Mutations in a minibinder against Lactobacillus acylphosphatase

The starting design was a helical minibinder of 73 residues, modelled against acylphosphatase from Lactobacillus. All structures and effects on binding described here were computed from a model's assessment of the interface, and none was measured.

Target sequence: METWKLVVSGLVQGVGFRWSVLNYAQSLGINGTVKNNADSTVTIILQADKQTVNSFIQNLPKHISPFAKIENIQAEELPGVEKMHDFHVLY

Starting design: LPLFSAREIYRLLDRLAAEGGPEARRSVRAAKRYLAEHPNMTEEELRRLNENFYFFFFDVIPPRAAFEFIRRQ

Backbone model:
């Protein structure tokens, strides 16, 4: 099981983005986390294969808070991450 | 959780802006801009807005405090 880190920029903090990401990931049965970063970006950790992650990224704008605006998503595979068992918001 | 009309959402946003700090006011401005751009929502659109409005509140204030804030309405 691969682990992927997505760093999302845009109007993505304080607009319901993290909770809509949680809702969307749970609807797909994908485990991971979502967290606000100090630089106003949001980090999403997904434990899924690359094809599933690419589909998640492509469909994300359709499923997030309408108050949010995605400007860019950077994706990176993370090695050696322990298996997660749910999706939750990190603080 | 209750479903709010657009007018009730404006009222909740006004109270959040009055009780919150600069970050809350910025978030409220973003939500109000969206509402102003969508003045004539269908019932389905309003229902979907309500789900995202709860997500909005959870993002602006801690979920326990958000539930208490909404319950006071």
């Amino acid at each position: 099981m691969e682990t992927w880190k997505l760093v999302v920029s845009g109007l993505v903090q304080g607009v319901g983005f993290r909770w809509s990401v949680l809702n969307y990931a749970q609807s797909l049965g994908i485990n991971g986390t979502v967290k606000n970063n100090a630089d106003s970006t949001v980090t999403i950790i997904l434990q899924a294969d690359k094809q599933t992650v690419n589909s998640f990224i492509q469909n994300l704008p359709k499923h997030i808070s309408p108050f949010a605006k995605i400007e860019n998503i950077q994706a990176e595979e993370l090695p050696g991450v322990e298996k997660m068992h749910d999706f939750h918001v990190l603080y | 959780l209750p479903l709010f009309s657009a007018r009730e959402i404006y009222r909740l946003l006004d109270r959040l802006a009055a009780e919150g700090g600069p970050e809350a006011r910025r978030s409220v401005r973003a939500a109000k801009r969206y509402l102003a751009e969508h003045p004539n929502m269908t019932e389905e659109e309003l229902r979907r807005l309500n789900e995202n409005f709860y997500f909005f509140f959870f993002d602006v204030i801690p979920p326990r405090a958000a539930f208490e804030f909404i319950r006071r309405q």

The binder faced the target mainly with helices 2 and 3. Its D59 hydrogen bonded to the target backbone from G14 to F17 and formed a salt bridge with target R18, while its S27 hydrogen bonded to the backbone of target G14. Binder A31, Y34, L49 and N52 gathered around the target loop of S65, P66 and F67, and binder F56 spanned target V15 and F67. Binder F55, F58 and P63 lay against the target helix that carries W19. Each design below was made from the best one so far, called the baseline, and compared with it.

Design 1. The mutation F56H put histidine in binder helix 3, where phenylalanine had rested against target V15 and F67. Predicted binding was reduced, and the starting design remained the baseline. The binder could no longer be placed with confidence, so new contacts could not be read. A smaller, polar ring was probably a poor partner for these hydrophobic side chains.

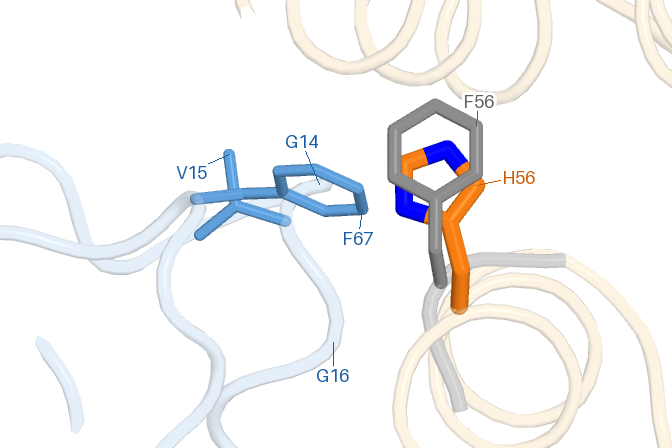
Binder mutation F56H, with the old side chain in gray, the new one in orange, and target G14, V15, G16 and F67 in blue. In every panel, a dashed line is a polar contact in that particular model; the text counts only contacts that most of the models share.

Design 2. F56I exchanged the same binder ring, between target V15 and F67, for a branched aliphatic side chain. This design was a poorer predicted binder and was dropped. Its position on the target was uncertain. Since isoleucine is also hydrophobic, the result suggested that the reach or flat shape of phenylalanine mattered too.

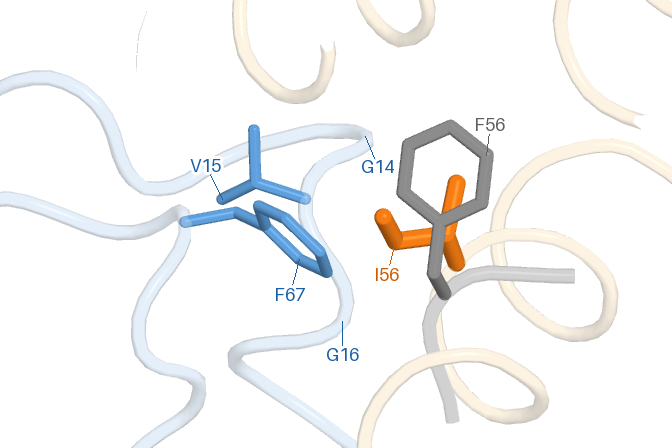
Binder mutation F56I beside target G14, V15, G16 and F67.

Design 3. In binder helix 3, F58 leaned on target W19, and F58Y added a hydroxyl to its ring. Predicted binding was essentially unchanged, so the baseline stood. Tyrosine kept the W19 contact, as expected of a similar ring. Elsewhere, binder R48 gained a hydrogen bond to the backbone of target K62, without evident benefit.

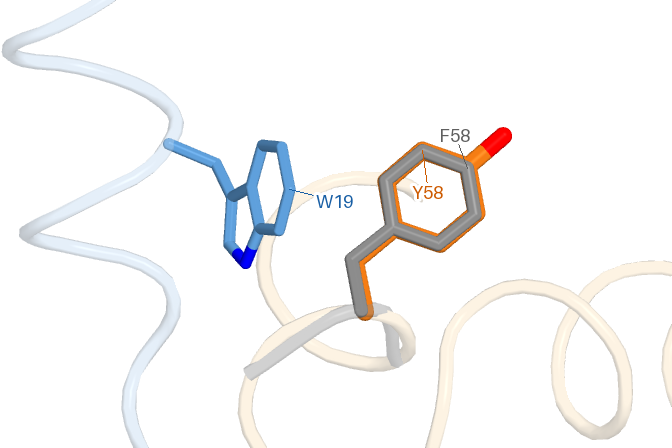
Binder mutation F58Y next to target W19.

Design 4. P63L replaced the proline in binder helix 4 that touched target W19 with a more flexible leucine. The design scored about level with the baseline and was not kept. Leucine only grazed W19, which suggested that close packing from this position contributed little.

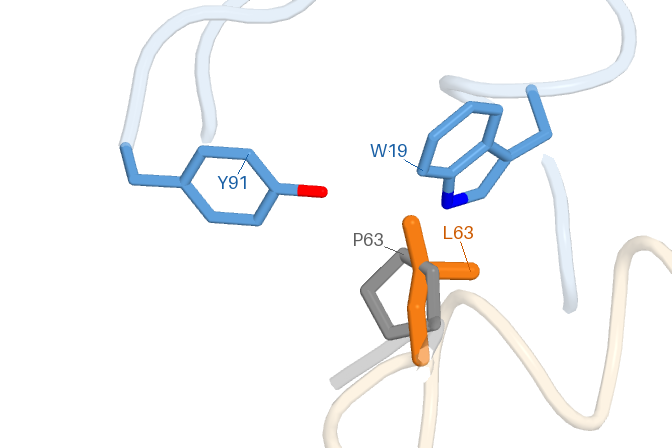
Binder mutation P63L with target W19 and Y91.

Design 5. D59W placed tryptophan in binder helix 3, where aspartate had bonded to the target backbone from G14 to F17, paired with R18 and nestled against G14, G16 and W19. It scored below the baseline and was set aside. No reliable arrangement of the complex emerged. A bulky, neutral indole probably could neither fit the site nor replace its polar interactions.

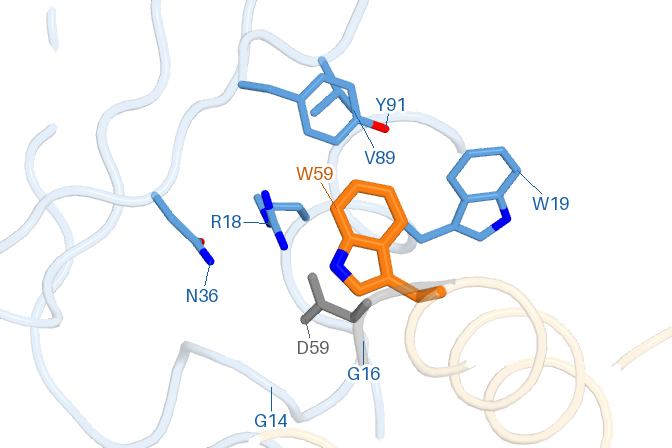
Binder mutation D59W among target G14, G16, R18, W19 and Y91.

Design 6. Binder N52, in helix 3, lay against target S65 and P66, and N52I made it hydrophobic. Predicted binding stayed about the same, and asparagine was retained. Isoleucine touched the same residues, while binder F55 lost contact with target G16. The position apparently tolerated this nonpolar side chain without profiting from it.

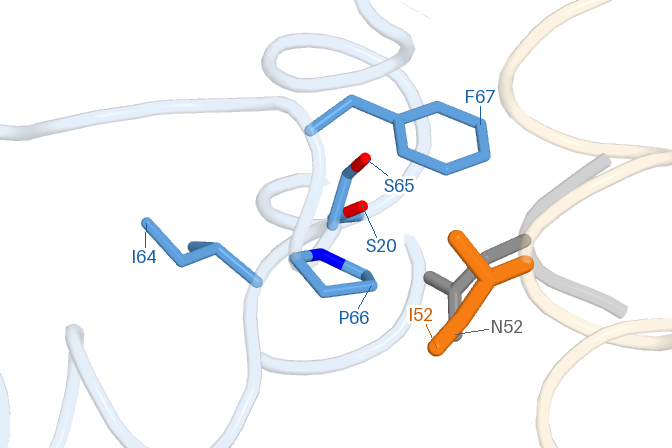
Binder mutation N52I near target S20, I64, S65, P66 and F67.

Design 7. D59N turned the binder carboxylate that engaged target R18 and the G14 to F17 backbone into an amide. The result was a poorer predicted binder, and the baseline held. The model could not settle on a placement. Because asparagine is nearly the size of aspartate, the likely cause was the lost charge, together with the exchange of a hydrogen bond acceptor for a donor.

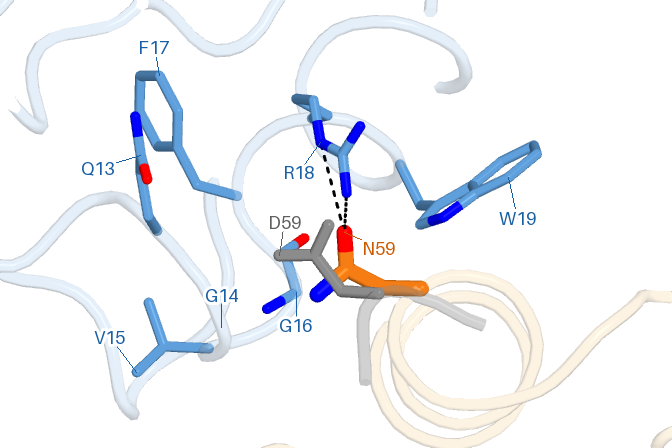
Binder mutation D59N with the target stretch from Q13 to W19.

Design 8. With D59T, a small, branched alcohol took the place of the binder aspartate facing the same target backbone and R18. Predicted binding was reduced, so aspartate stayed. The modelled complex was too uncertain to show contacts. A neutral hydroxyl presumably could not stand in for a carboxylate, which can accept hydrogen bonds from backbone NH groups while pairing with arginine.

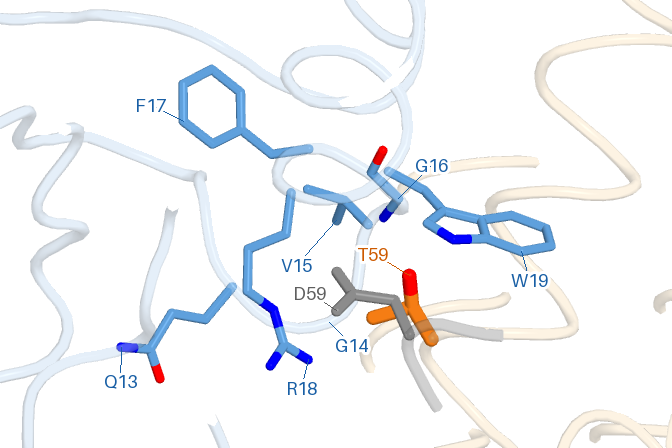
Binder mutation D59T alongside target residues Q13 to W19.

Design 9. F56Q introduced a flexible amide where the binder's phenylalanine had met target V15 and F67. This design scored below the baseline and was discarded. It had no dependable docked position. As with histidine and isoleucine, the loss of a large, flat hydrophobic surface was a plausible cause.

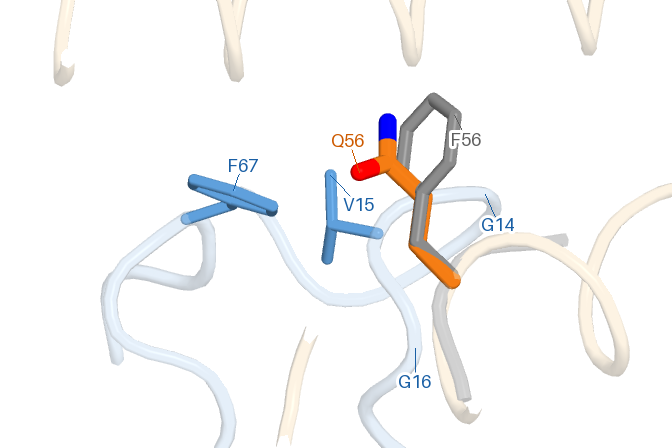
Binder mutation F56Q with target G14, V15, G16 and F67.

Design 10. P63I substituted isoleucine for the binder's helix 4 proline, which lay on target W19. Predicted binding was effectively unchanged, and proline was kept. Isoleucine maintained the contact that leucine had largely given up, yet both fared alike, again suggesting a permissive position.

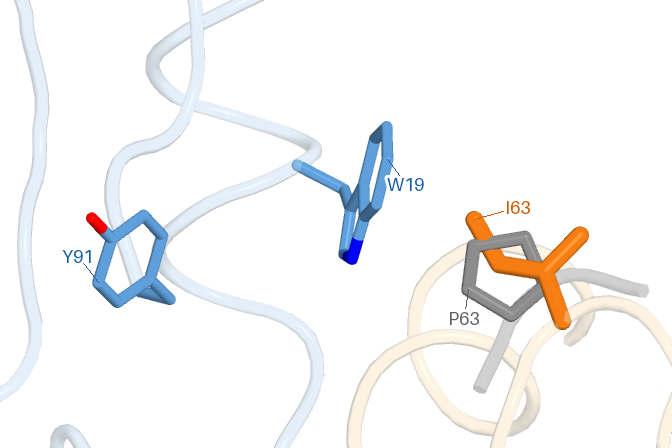
Binder mutation P63I near target W19 and Y91.

Design 11. In binder helix 2, A31 touched target F67 with its methyl group, and A31V enlarged that side chain. Predicted binding was greatly improved, and this design became the baseline. Valine still met F67, while binder N52 now reached that ring too and binder V60 contacted target G14. The added bulk probably filled space beside F67 and helped the neighbouring helix seat more closely.

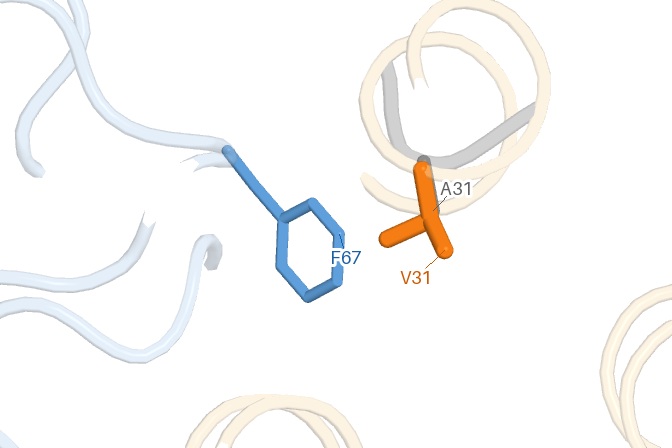
Binder mutation A31V beside target F67.

Design 12. A30I lengthened the adjacent helix 2 residue of the binder, an alanine that only brushed target L11, V15 and F67. The design was a better predicted binder, so I30 was carried forward with V31. Isoleucine packed against target L11 and V15, likely burying hydrophobic surface that alanine could hardly reach. Binder F58 also gained a backbone hydrogen bond to target Y91, while binder N52 lost its contact with target F67.

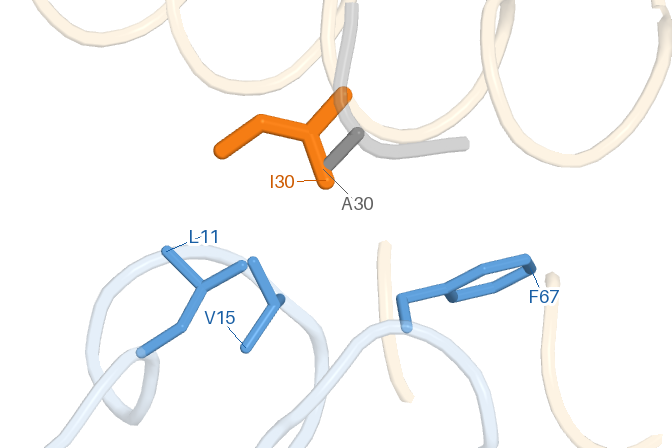
Binder mutation A30I with target L11, V15 and F67.

Design 13. N52L put leucine in binder helix 3, where asparagine now rested on target P66. It scored far below the baseline and was rejected. Leucine still touched P66, and binder F55 lost contact with target G16. That same loss had accompanied N52I at no apparent cost, so the contacts did not explain the drop. Both side chain shape and the baseline differed between the two designs, and either might have mattered.

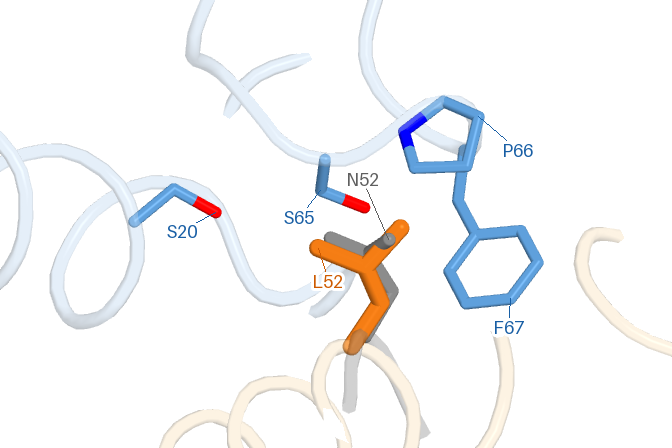
Binder mutation N52L near target S20, S65, P66 and F67.

Design 14. Binder P62 sat in the loop between helices 3 and 4, in marginal contact with target Y91, and P62G removed its ring. Predicted binding was greatly improved, and G62 joined I30 and V31 in the baseline. Glycine made no persistent target contact. Binder F53 now met target F67 and binder F56 reached target G14, whereas binder L49 left F67 and binder F58 lost backbone hydrogen bonds to target W19 and Y91. The benefit was probably indirect, with a freer loop letting helix 3 settle differently.

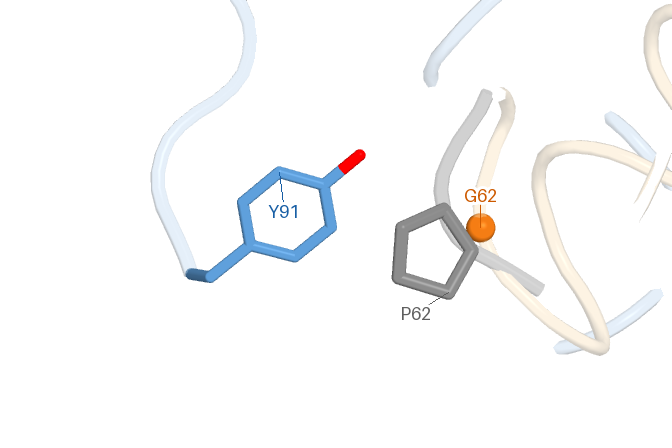
Binder mutation P62G with target Y91.

Design 15. F55Y added a hydroxyl to the binder's helix 3 ring that lay across target W19, S20 and N23. The design scored about the same as the baseline, which kept phenylalanine. Tyrosine preserved those contacts and also touched target G16. The shared aromatic ring seemed to do most of the work.

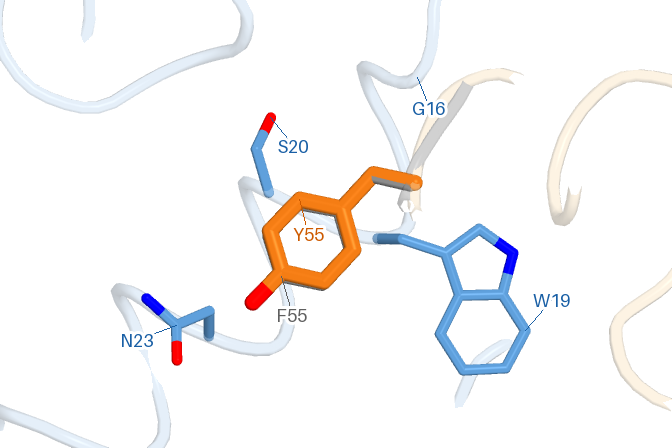
Binder mutation F55Y among target G16, W19, S20 and N23.

Design 16. In binder helix 2, Y34 covered target P66 and F67, and Y34W supplied a larger ring system. Predicted binding showed no clear change, so tyrosine remained. Tryptophan retained the packing and added a hydrogen bond to the backbone of target P66. Such a bond may yield little when it merely replaces one to water.

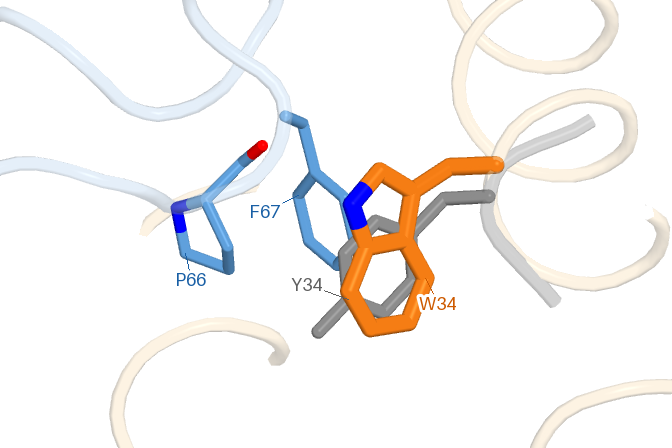
Binder mutation Y34W beside target P66 and F67.

Design 17. D59M placed methionine at the binder position where aspartate still engaged the target backbone from G14 to F17, packed against G14, G16 and W19, and held R18 through a salt bridge and a backbone hydrogen bond. Predicted binding was sharply reduced, and the mutation was not kept. The binder had no trustworthy placement. Even with the mutations accumulated elsewhere, a flexible nonpolar chain apparently could not replace the carboxylate.

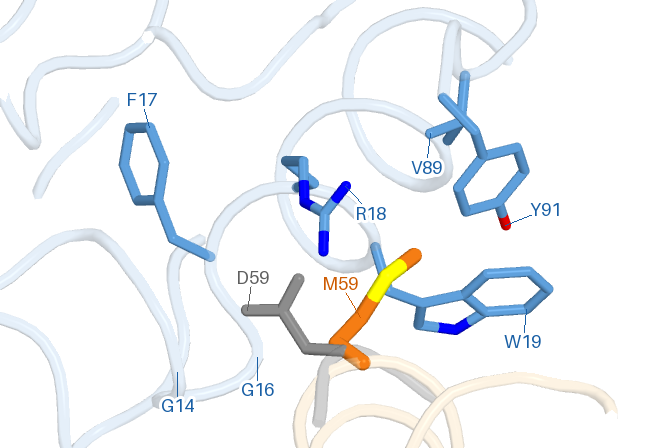
Binder mutation D59M with target G14, G16, F17, R18 and W19.

The best design overall was design 14, which carried A30I, A31V and P62G. It was a far better predicted binder than the starting design, and its interface was modelled with confidence.

Final design: LPLFSAREIYRLLDRLAAEGGPEARRSVRIVKRYLAEHPNMTEEELRRLNENFYFFFFDVIGPRAAFEFIRRQ

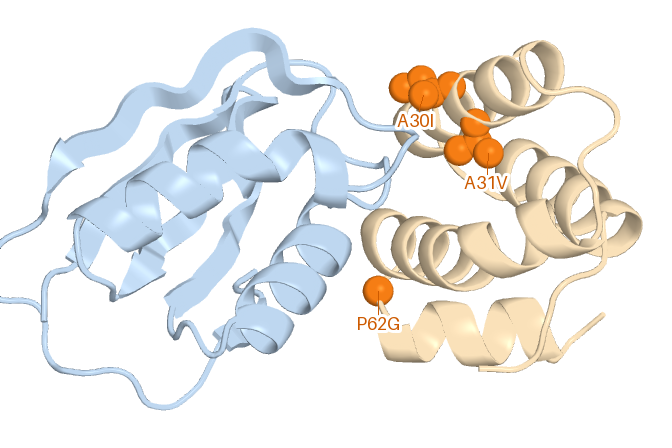
The whole final complex, with the target in pale blue, the binder in pale orange, and the side chains changed by A30I, A31V and P62G as orange spheres.

Against this target, the predictions favored an aspartate at binder position 59, facing the target's G14 to F17 backbone and R18, and a phenylalanine at binder position 56, against target V15 and F67. They also favored branched hydrophobic residues over alanine in helix 2, with binder V31 on target F67 and binder I30 on target L11 and V15, and glycine over proline at binder loop position 62.

Binder positions 34, 55 and 58 accepted the other aromatic rings tried, and position 63 accepted leucine or isoleucine, all without predicted gain. Binder position 52 was safest as asparagine, since isoleucine offered nothing and leucine, on a later baseline, carried a large predicted cost. The other changes to avoid, by these predictions, were polar or smaller aliphatic residues at binder position 56 and uncharged residues at 59, even one as similar as asparagine.